# Mutating a minibinder against the thioesterase THEM4

This site on the Glycomyces acyl-coenzyme A thioesterase THEM4 poses a mixed chemical problem. Nonpolar side chains from loops, helices and strands lie among charged residues and exposed backbone, so a binder must cover greasy surface without stranding polar groups. The binder is a helical protein of 64 residues. All structures and outcomes here come from computation, and none has been measured.

Target sequence: MEDLELRRKAVAELGRELRSLMETVARTETPTEDLQELAGEVQRLEARFTGRRRERSEIPGVDVFPFGLRMYSPATGHGSAFAPPLEIEETEDGLVGRCALGVAHEGPPGYAHGGMSAMLLDELMGWACAAKGLPAMTIALDVRYQRPVPVEMPLLLRARVTGIEGRKITVSGSVVPEDDPQTILVAAEGRFVAPDLDRARSLFPGAKGYQN

Starting design: FLEKVYKVEALLKEVRELKKDPLLQEIFKGAQIIINMMKAGVDIPQKKLILHAIKSYLERVRAL

Predicted complex (target, then binder):
Amino acid sequence: MEDLELRRKAVAELGRELRSLMETVARTETPTEDLQELAGEVQRLEARFTGRRRERSEIPGVDVFPFGLRMYSPATGHGSAFAPPLEIEETEDGLVGRCALGVAHEGPPGYAHGGMSAMLLDELMGWACAAKGLPAMTIALDVRYQRPVPVEMPLLLRARVTGIEGRKITVSGSVVPEDDPQTILVAAEGRFVAPDLDRARSLFPGAKGYQN
Amino acid sequence: FLEKVYKVEALLKEVRELKKDPLLQEIFKGAQIIINMMKAGVDIPQKKLILHAIKSYLERVRAL
């Protein structure tokens, strides 16, 4: 049996290197011929992953479902090449997330793609629901882009549950500069629905996984 | 922190005895695996938040 802690560390280390590579790729002005050769090297590296490939619906072996150990999450996963990743903690008023976005997440030059803010807020808001004991799925997310989000800027994200009405949960959130938290860059209001707490099927992989 | 982990484990044990639905038992197994990792000192990102979420979920299920 494989040591889960050792495997998680290896997954996280590889994820960190992949994120560094993605940032380098997005910034490079390396000559065309070198890029062509590098593409071949990446293809050969991919072929070195010779172990079994999990099925699309299969939980990764390093994860523990449903309680949020998601090593490949595009928002929080330390094993993800795509994640910033977002680091989340509790506060008295809700949840706070911290990250910075890279050039690999660029939309307009110098600024993060607006979809990155939406994805990170959706993730943080879902965790805010879970912290209330109501893991939930997003049914609506209303995002207002008040100011552009510079890449490489340390960000503070906030999410707070504003209402619980049966299985319906409303959450507010924002993205601000970490060093100027009174300036709102992005604001959002989300509506979430929790499945019945007795219906494990919607929260468990045997019921086709939990829907984020 | 570790004292909180043991308190949540006690709550898990209580709720498992009260709620015998086989489908819920799979969720409880997942919670126990995470609790065991925490007891063993495994480095888990957001461990305090995860523990709180497990606790809050169990409290709501107990109240049903």

Each variant is made from, and compared with, the working design, meaning the best so far. Mutations always refer to the binder.

## L23F + S56N

The predicted outcome of L23F + S56N is a gain in binding. In the binder's second helix, Leu23 touches only target Ala200, whereas Phe23 also reaches Leu197, Arg201 and Ala207. In the third helix, Asn56 keeps serine's hydrogen bond to the target's Ala131 backbone and adds contact with Lys132. The ring's broader coverage is a plausible cause, though neither mutation is tested alone. Both enter the working design.

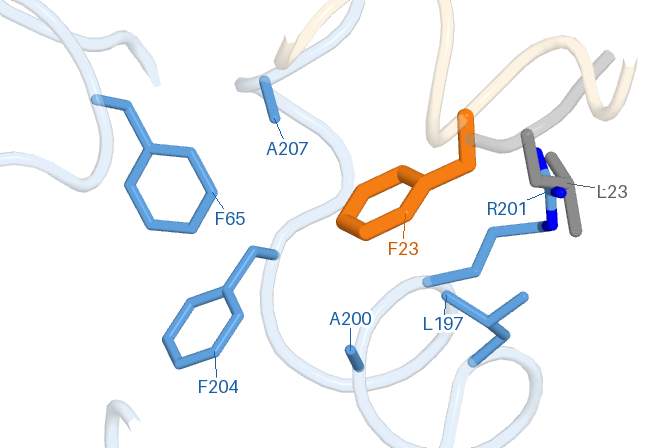
L23F beside target Leu197, Ala200 and Arg201, with the old side chain gray, the new one orange and target residues blue. Each close-up shows one of several predicted models, with close polar atoms joined by dashes; only those that persist from model to model count as bonds in the text.

## V42F + A53I

With V42F + A53I, the binder's hold is predicted to tighten. Loop residue Val42 meets only target Glu5, while Phe42 also covers Met1 and Leu4. In the third helix, Ala53 hardly reaches the target, but Ile53 rests against its Trp127, Ala130 and Ala131. Both larger side chains appear to fill unused space, and both are carried forward.

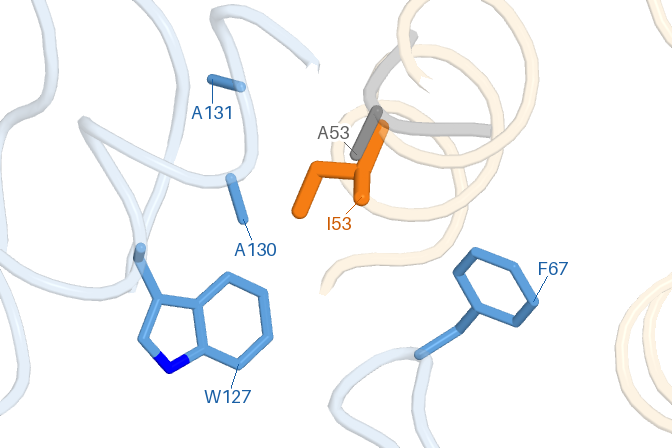
A53I with target Trp127, Ala130 and Ala131.

## L49F + I54Y

The L49F + I54Y complex is predicted to bind far less tightly than the working design. Both third-helix positions keep their target partners: Ile88, Leu95 and Trp127 for residue 49, and Phe67 for residue 54. However, binder Ile27, Ala31 and Ile34 all lose target Phe67, suggesting that the added bulk displaces the second helix. The pair is discarded.

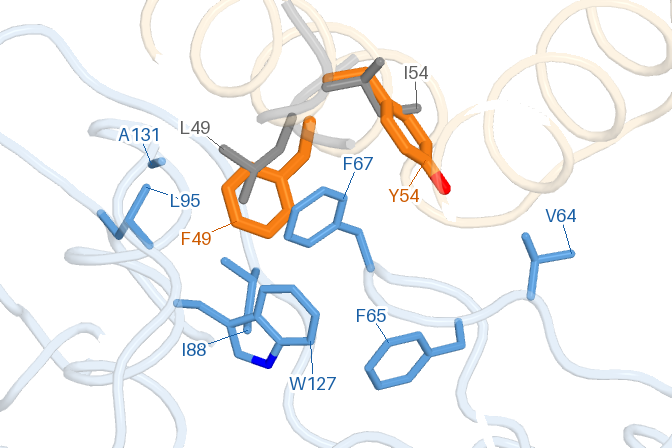
L49F and I54Y with target Phe67, Ile88, Leu95 and Trp127.

## F23I + I27L

F23I + I27L results in a predicted loss of binding. Ile23 retains target Arg201 but gives up Leu197 and Ala200, and Leu27 retains Pro66 but gives up Phe67. Binder Asp21 also loses its salt bridge to target Arg201. Both replacements are hydrophobic, so size and shape probably matter here. Neither is kept.

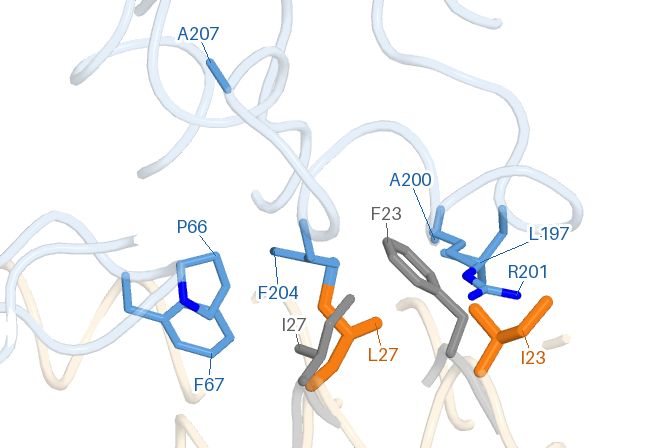
F23I and I27L with target Pro66, Phe67, Leu197 and Arg201.

## D21R + G30F

Provided D21R + G30F is present, the modelled hold loosens sharply. Loop residue Asp21 pairs with target Arg201 and touches Leu197, whereas Arg21 pairs with Asp198 instead. In the second helix, Phe30 contacts target Val64, which glycine only grazes. Binder Leu24 and Glu26 lose target Leu197 and Lys208, respectively, so the new contacts may come at the cost of shifting the helix. The working design stands.

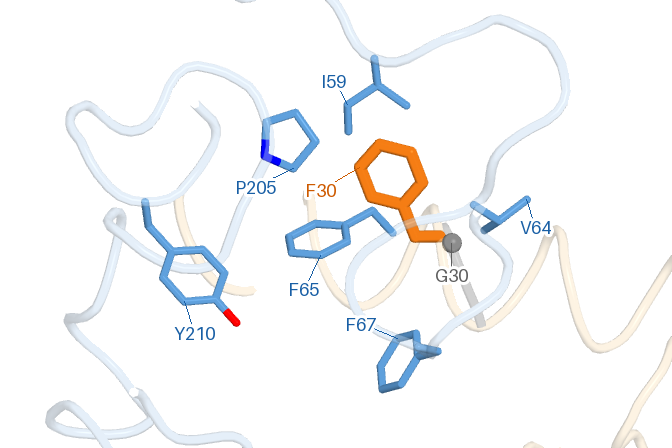
G30F near target Val64 and Phe65.

## F23Y + F42K + I54K + R60I

This complex is predicted to bind far less tightly, and no reliable bound arrangement emerges. In the working design, Ile54 lies against target Phe67, and third-helix Arg60 hydrogen-bonds to the target's Lys132 backbone. Lysine would put charge against that ring, and Ile60 cannot make the side-chain bond. With the contacts of Phe23 and Phe42 also altered, the cause is unresolved. All four mutations are dropped.

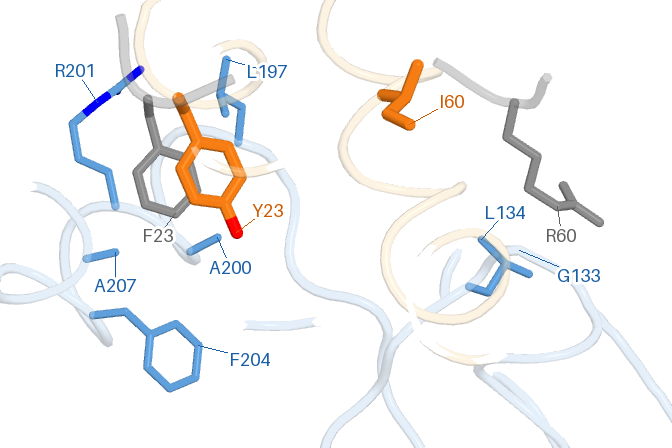
F23Y and R60I, laid onto the earlier design's pose, with target Gly133, Leu134, Leu197 and Arg201.

## F23Y + L49G

The computed outcome of F23Y + L49G is a large loss of binding, again without a dependable pose. Glycine removes the side chain that meets target Ile88, Leu95 and Trp127, and tends to destabilize helices. Tyrosine adds a hydroxyl near target Leu197 and Ala200 that may lack a partner. Either could be responsible, and neither is retained.

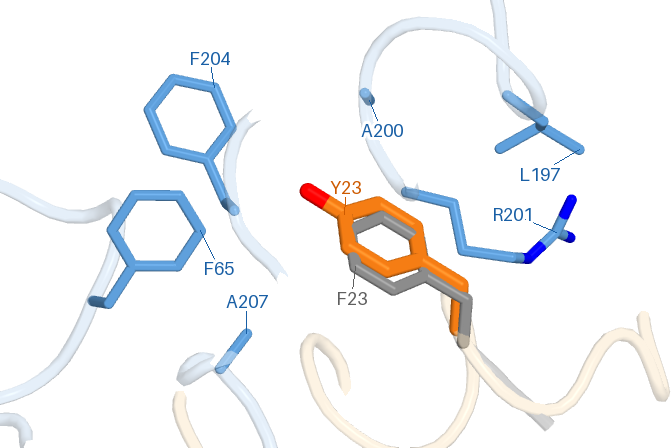
F23Y with target Leu197, Ala200 and Arg201.

## E17K + G30N + N36D + N56S

With these four mutations, the hold is expected to tighten. Unlike Gly30, Asn30 both sits against target Val64 and hydrogen-bonds to the Phe65 backbone. Ser56, the starting residue restored, preserves the bond to target Ala131, and binder His52 gains a bond to that backbone too.

Position 17, in the first helix, has no lasting target contact before or after, and second-helix Asp36 only brushes target Met1. Asn30 offers the clearest explanation, but its effect is not isolated. All four join the working design.

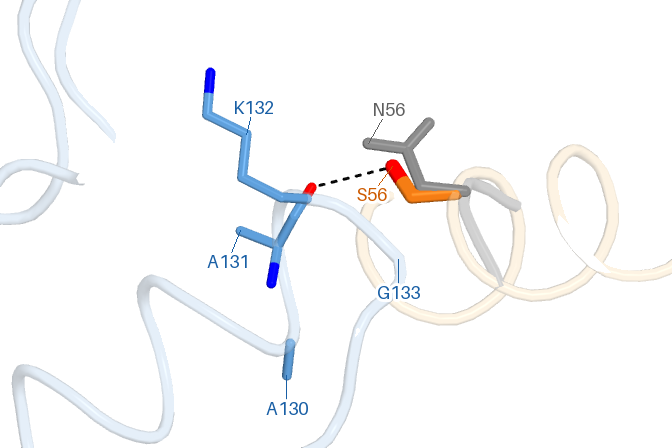
N56S beside target Ala131 and Lys132.

## D21L + D43N

The D21L + D43N complex binds far less tightly in the prediction. Leu21 forfeits the salt bridge to target Arg201 and the contact with Leu197. At loop position 43, the backbone hydrogen bond to target Arg8 survives, but the one to Glu5 does not. Each mutation removes a negative charge near a target arginine, which may explain the decline. Both aspartates stay.

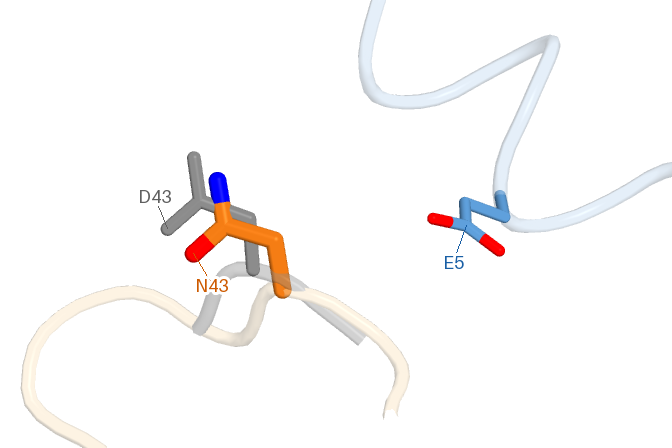
D43N beside target Glu5.

## E26M + L49K

E26M + L49K brings a large predicted loss of binding, with no trustworthy placement of the binder. Met26 removes a second-helix acid that lies against target Lys208. Lys49 would bring charge into the nonpolar patch of target Ile88, Leu95 and Trp127, which seems the greater cost. The pair is set aside.

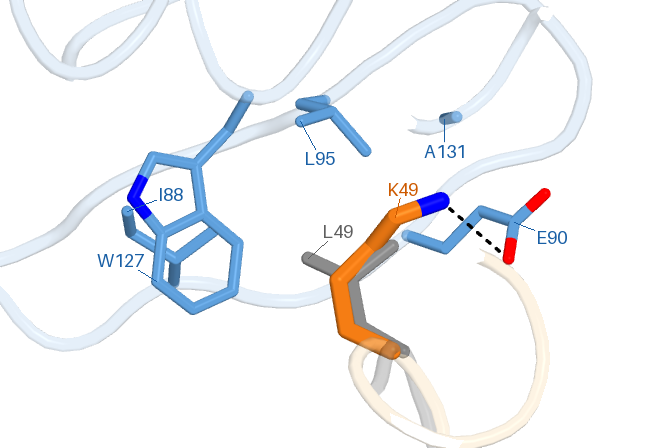
L49K with target Ile88, Leu95 and Trp127.

## F42K + I44L

Provided F42K + I44L is present, the predicted hold loosens. Lys42 forms a salt bridge with target Asp3 but abandons Met1 and Leu4. In the same loop, Leu44 loses isoleucine's faint contact with target Arg8 and Leu69. Binder Met37 loses those partners too, and Asp43 its backbone bond to Arg8, suggesting that the loop shifts. Neither mutation is adopted.

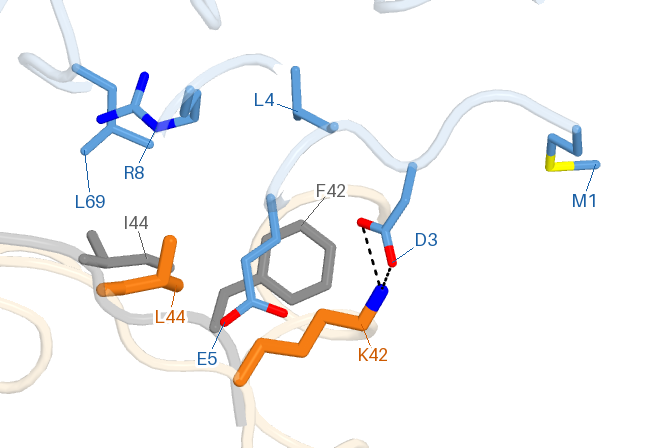
F42K and I44L with target Asp3, Leu4, Arg8 and Leu69.

## I34T + F42E

The I34T + F42E complex is predicted to bind about as tightly as the working design. In the second helix, Thr34 gives up target Val64 and Leu69 but stays against Phe67 and hydrogen-bonds to its backbone. Glu42 trades target Met1 and Leu4 for a salt bridge to Arg8, despite the like charge of nearby Glu5. Polar gains may offset the lost packing. The working design is unchanged.

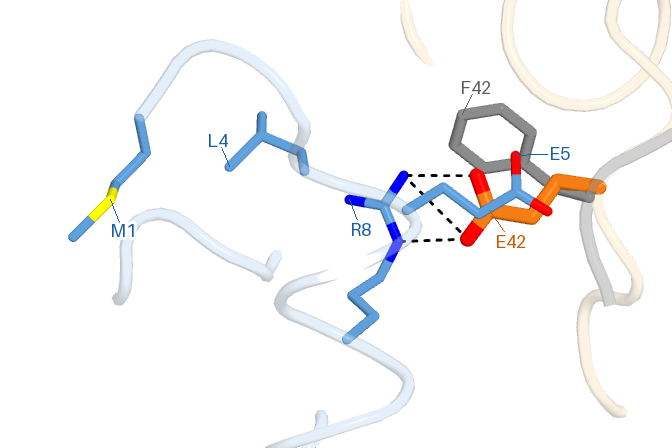
F42E with target Met1, Leu4, Glu5 and Arg8.

## F42Y + Q46W + Y57L + R60F

The predicted outcome is a large loss of binding, and the pose is too uncertain to interpret. Tyr42 adds a hydroxyl to the ring beside target Leu4. The other mutations replace loop residue Gln46, which hydrogen-bonds to target Glu87; third-helix Tyr57, which touches Phe67 and Pro135; and Arg60, which bonds to the Lys132 backbone. No single cause can be assigned, and none of the four is kept.

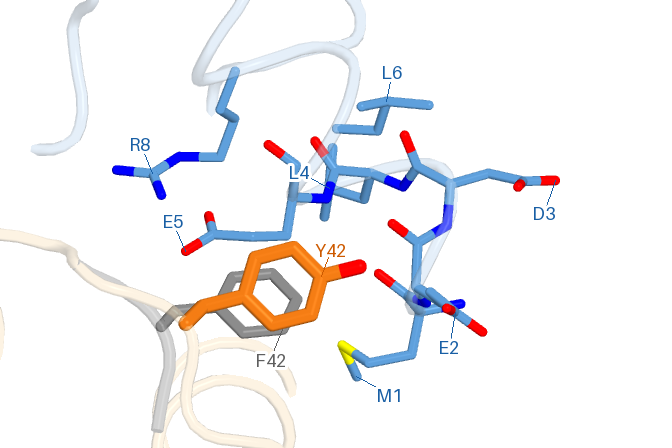
F42Y, laid onto the earlier design's pose, with target Met1, Leu4 and Glu5.

## E26Y + I34Y

With E26Y + I34Y, the modelled hold loosens. Tyr26 leaves target Lys208 for Phe65 and Ala207, and Tyr34 exchanges Leu69 for Gly68. Binder Met37 loses target Leu4, Arg8 and Leu69, perhaps because a ring one helical turn away pushes it aside. Both mutations are discarded.

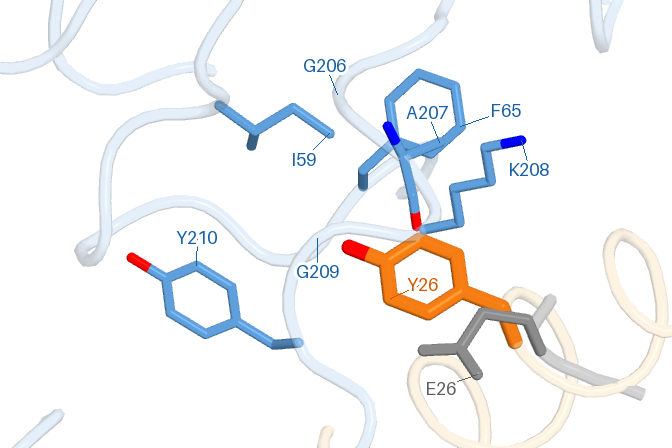
E26Y with target Phe65, Ala207 and Lys208.

## F42H + I50M

The F42H + I50M complex is expected to bind less tightly. His42 keeps only target Glu5, losing Met1 and Leu4 without forming the salt bridge that glutamate makes. In the third helix, Met50 keeps target Leu69 but loses Trp127. Uncompensated loss of nonpolar contact is the likely reason, and the working design stands.

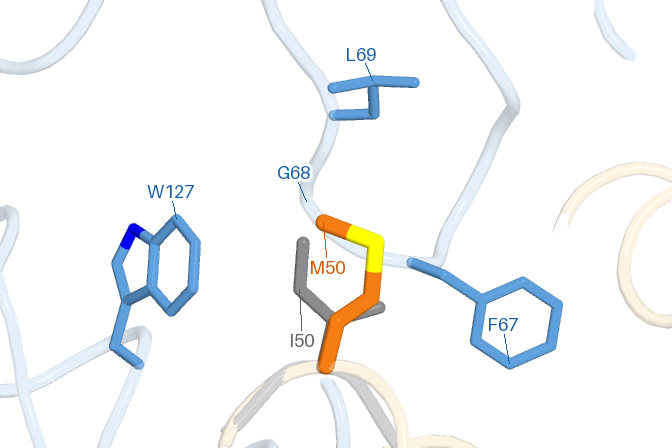
I50M with target Leu69 and Trp127.

## A31L + I34L

The computed outcome of A31L + I34L is a loss of binding. Both second-helix positions keep their target partners: Phe67 for residue 31, and Val64, Phe67 and Leu69 for residue 34. Yet binder Ile27 and Ile54 lose target Phe67, and Ile50 loses Leu69. Crowding around Phe67 may disturb these neighbors. The pair is not carried forward.

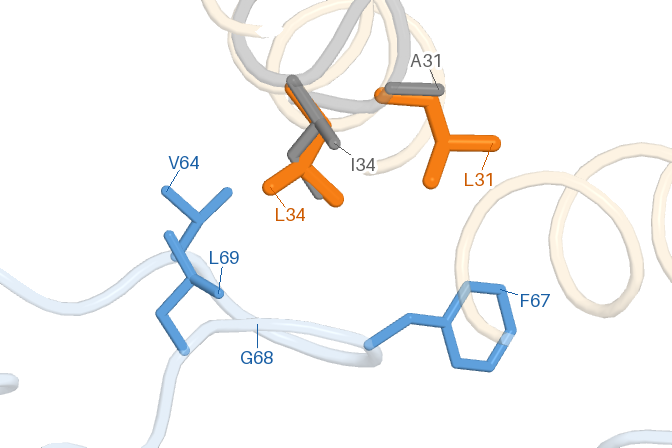
A31L and I34L with target Val64, Phe67 and Leu69.

## F23W + F42E

Provided F23W + F42E is present, the predicted hold stays about the same. Trp23 keeps target Leu197, Ala200 and Arg201, and exchanges contact with Tyr210 for a hydrogen bond to the Phe204 backbone. Glu42 again trades nonpolar contact for a salt bridge to target Arg8. These exchanges appear to balance, and neither is adopted.

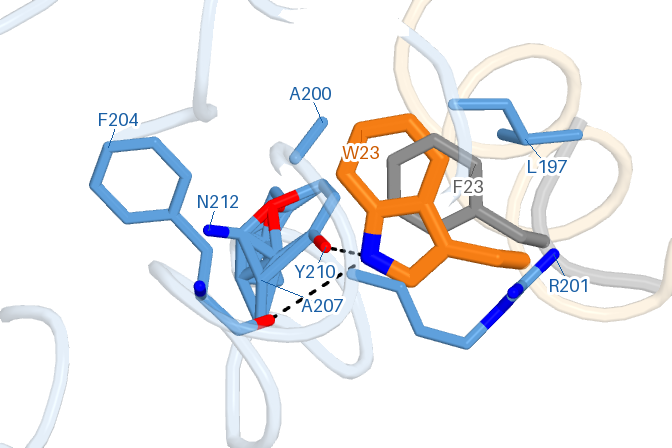
F23W with target Leu197, Arg201, Phe204 and Tyr210.

## The final design

The best design overall carries E17K + L23F + G30N + N36D + V42F + A53I. It is predicted to bind far better than the start, with a confidently modelled interface.

Final sequence: FLEKVYKVEALLKEVRKLKKDPFLQEIFKNAQIIIDMMKAGFDIPQKKLILHIIKSYLERVRAL

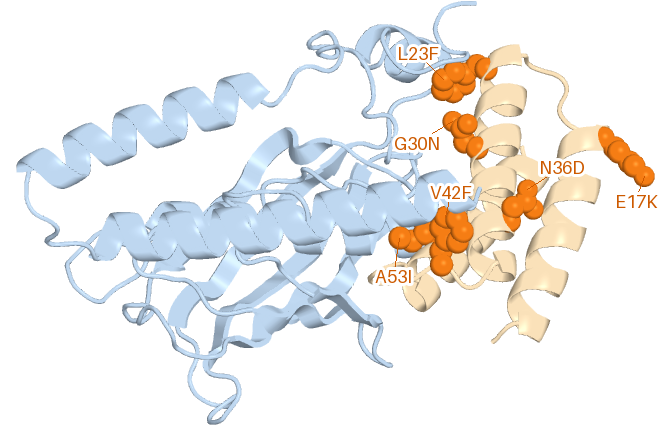
The whole final complex, with the target pale blue, the binder pale orange and side chains that differ from the start as orange spheres.

## What this target wants from a binder

Because mutations are tested in groups, preferences at single positions remain inferences. The predictions favor a closely fitted nonpolar core, with binder Ile27, Ala31, Ile34, Ile54 and Tyr57 around target Phe67, and Leu49, Ile50 and Ile53 against target Trp127. Added size appears useful where space is open, as at position 53. At binder position 23, phenylalanine or tryptophan suits the surface around target Leu197, whereas both tyrosine variants fare poorly, albeit alongside other mutations. Position 42 accepts either phenylalanine over target Met1 and Leu4 or glutamate paired with Arg8.

Around this core, the predictions favor polar residues with specific partners: binder Asp21 with target Arg201, Gln46 with Glu87, His52 with Glu90, and Asn30, Ser56 and Arg60 with exposed target backbone. Asp43 is also retained, bonding through its own backbone.

They disfavor added bulk around target Phe67, replacing binder Leu49 with glycine, lysine or phenylalanine, and removing the acid at position 21. Even leucine for isoleucine can accompany weaker predicted binding, and a new contact seems to offer little when it displaces those of its neighbors.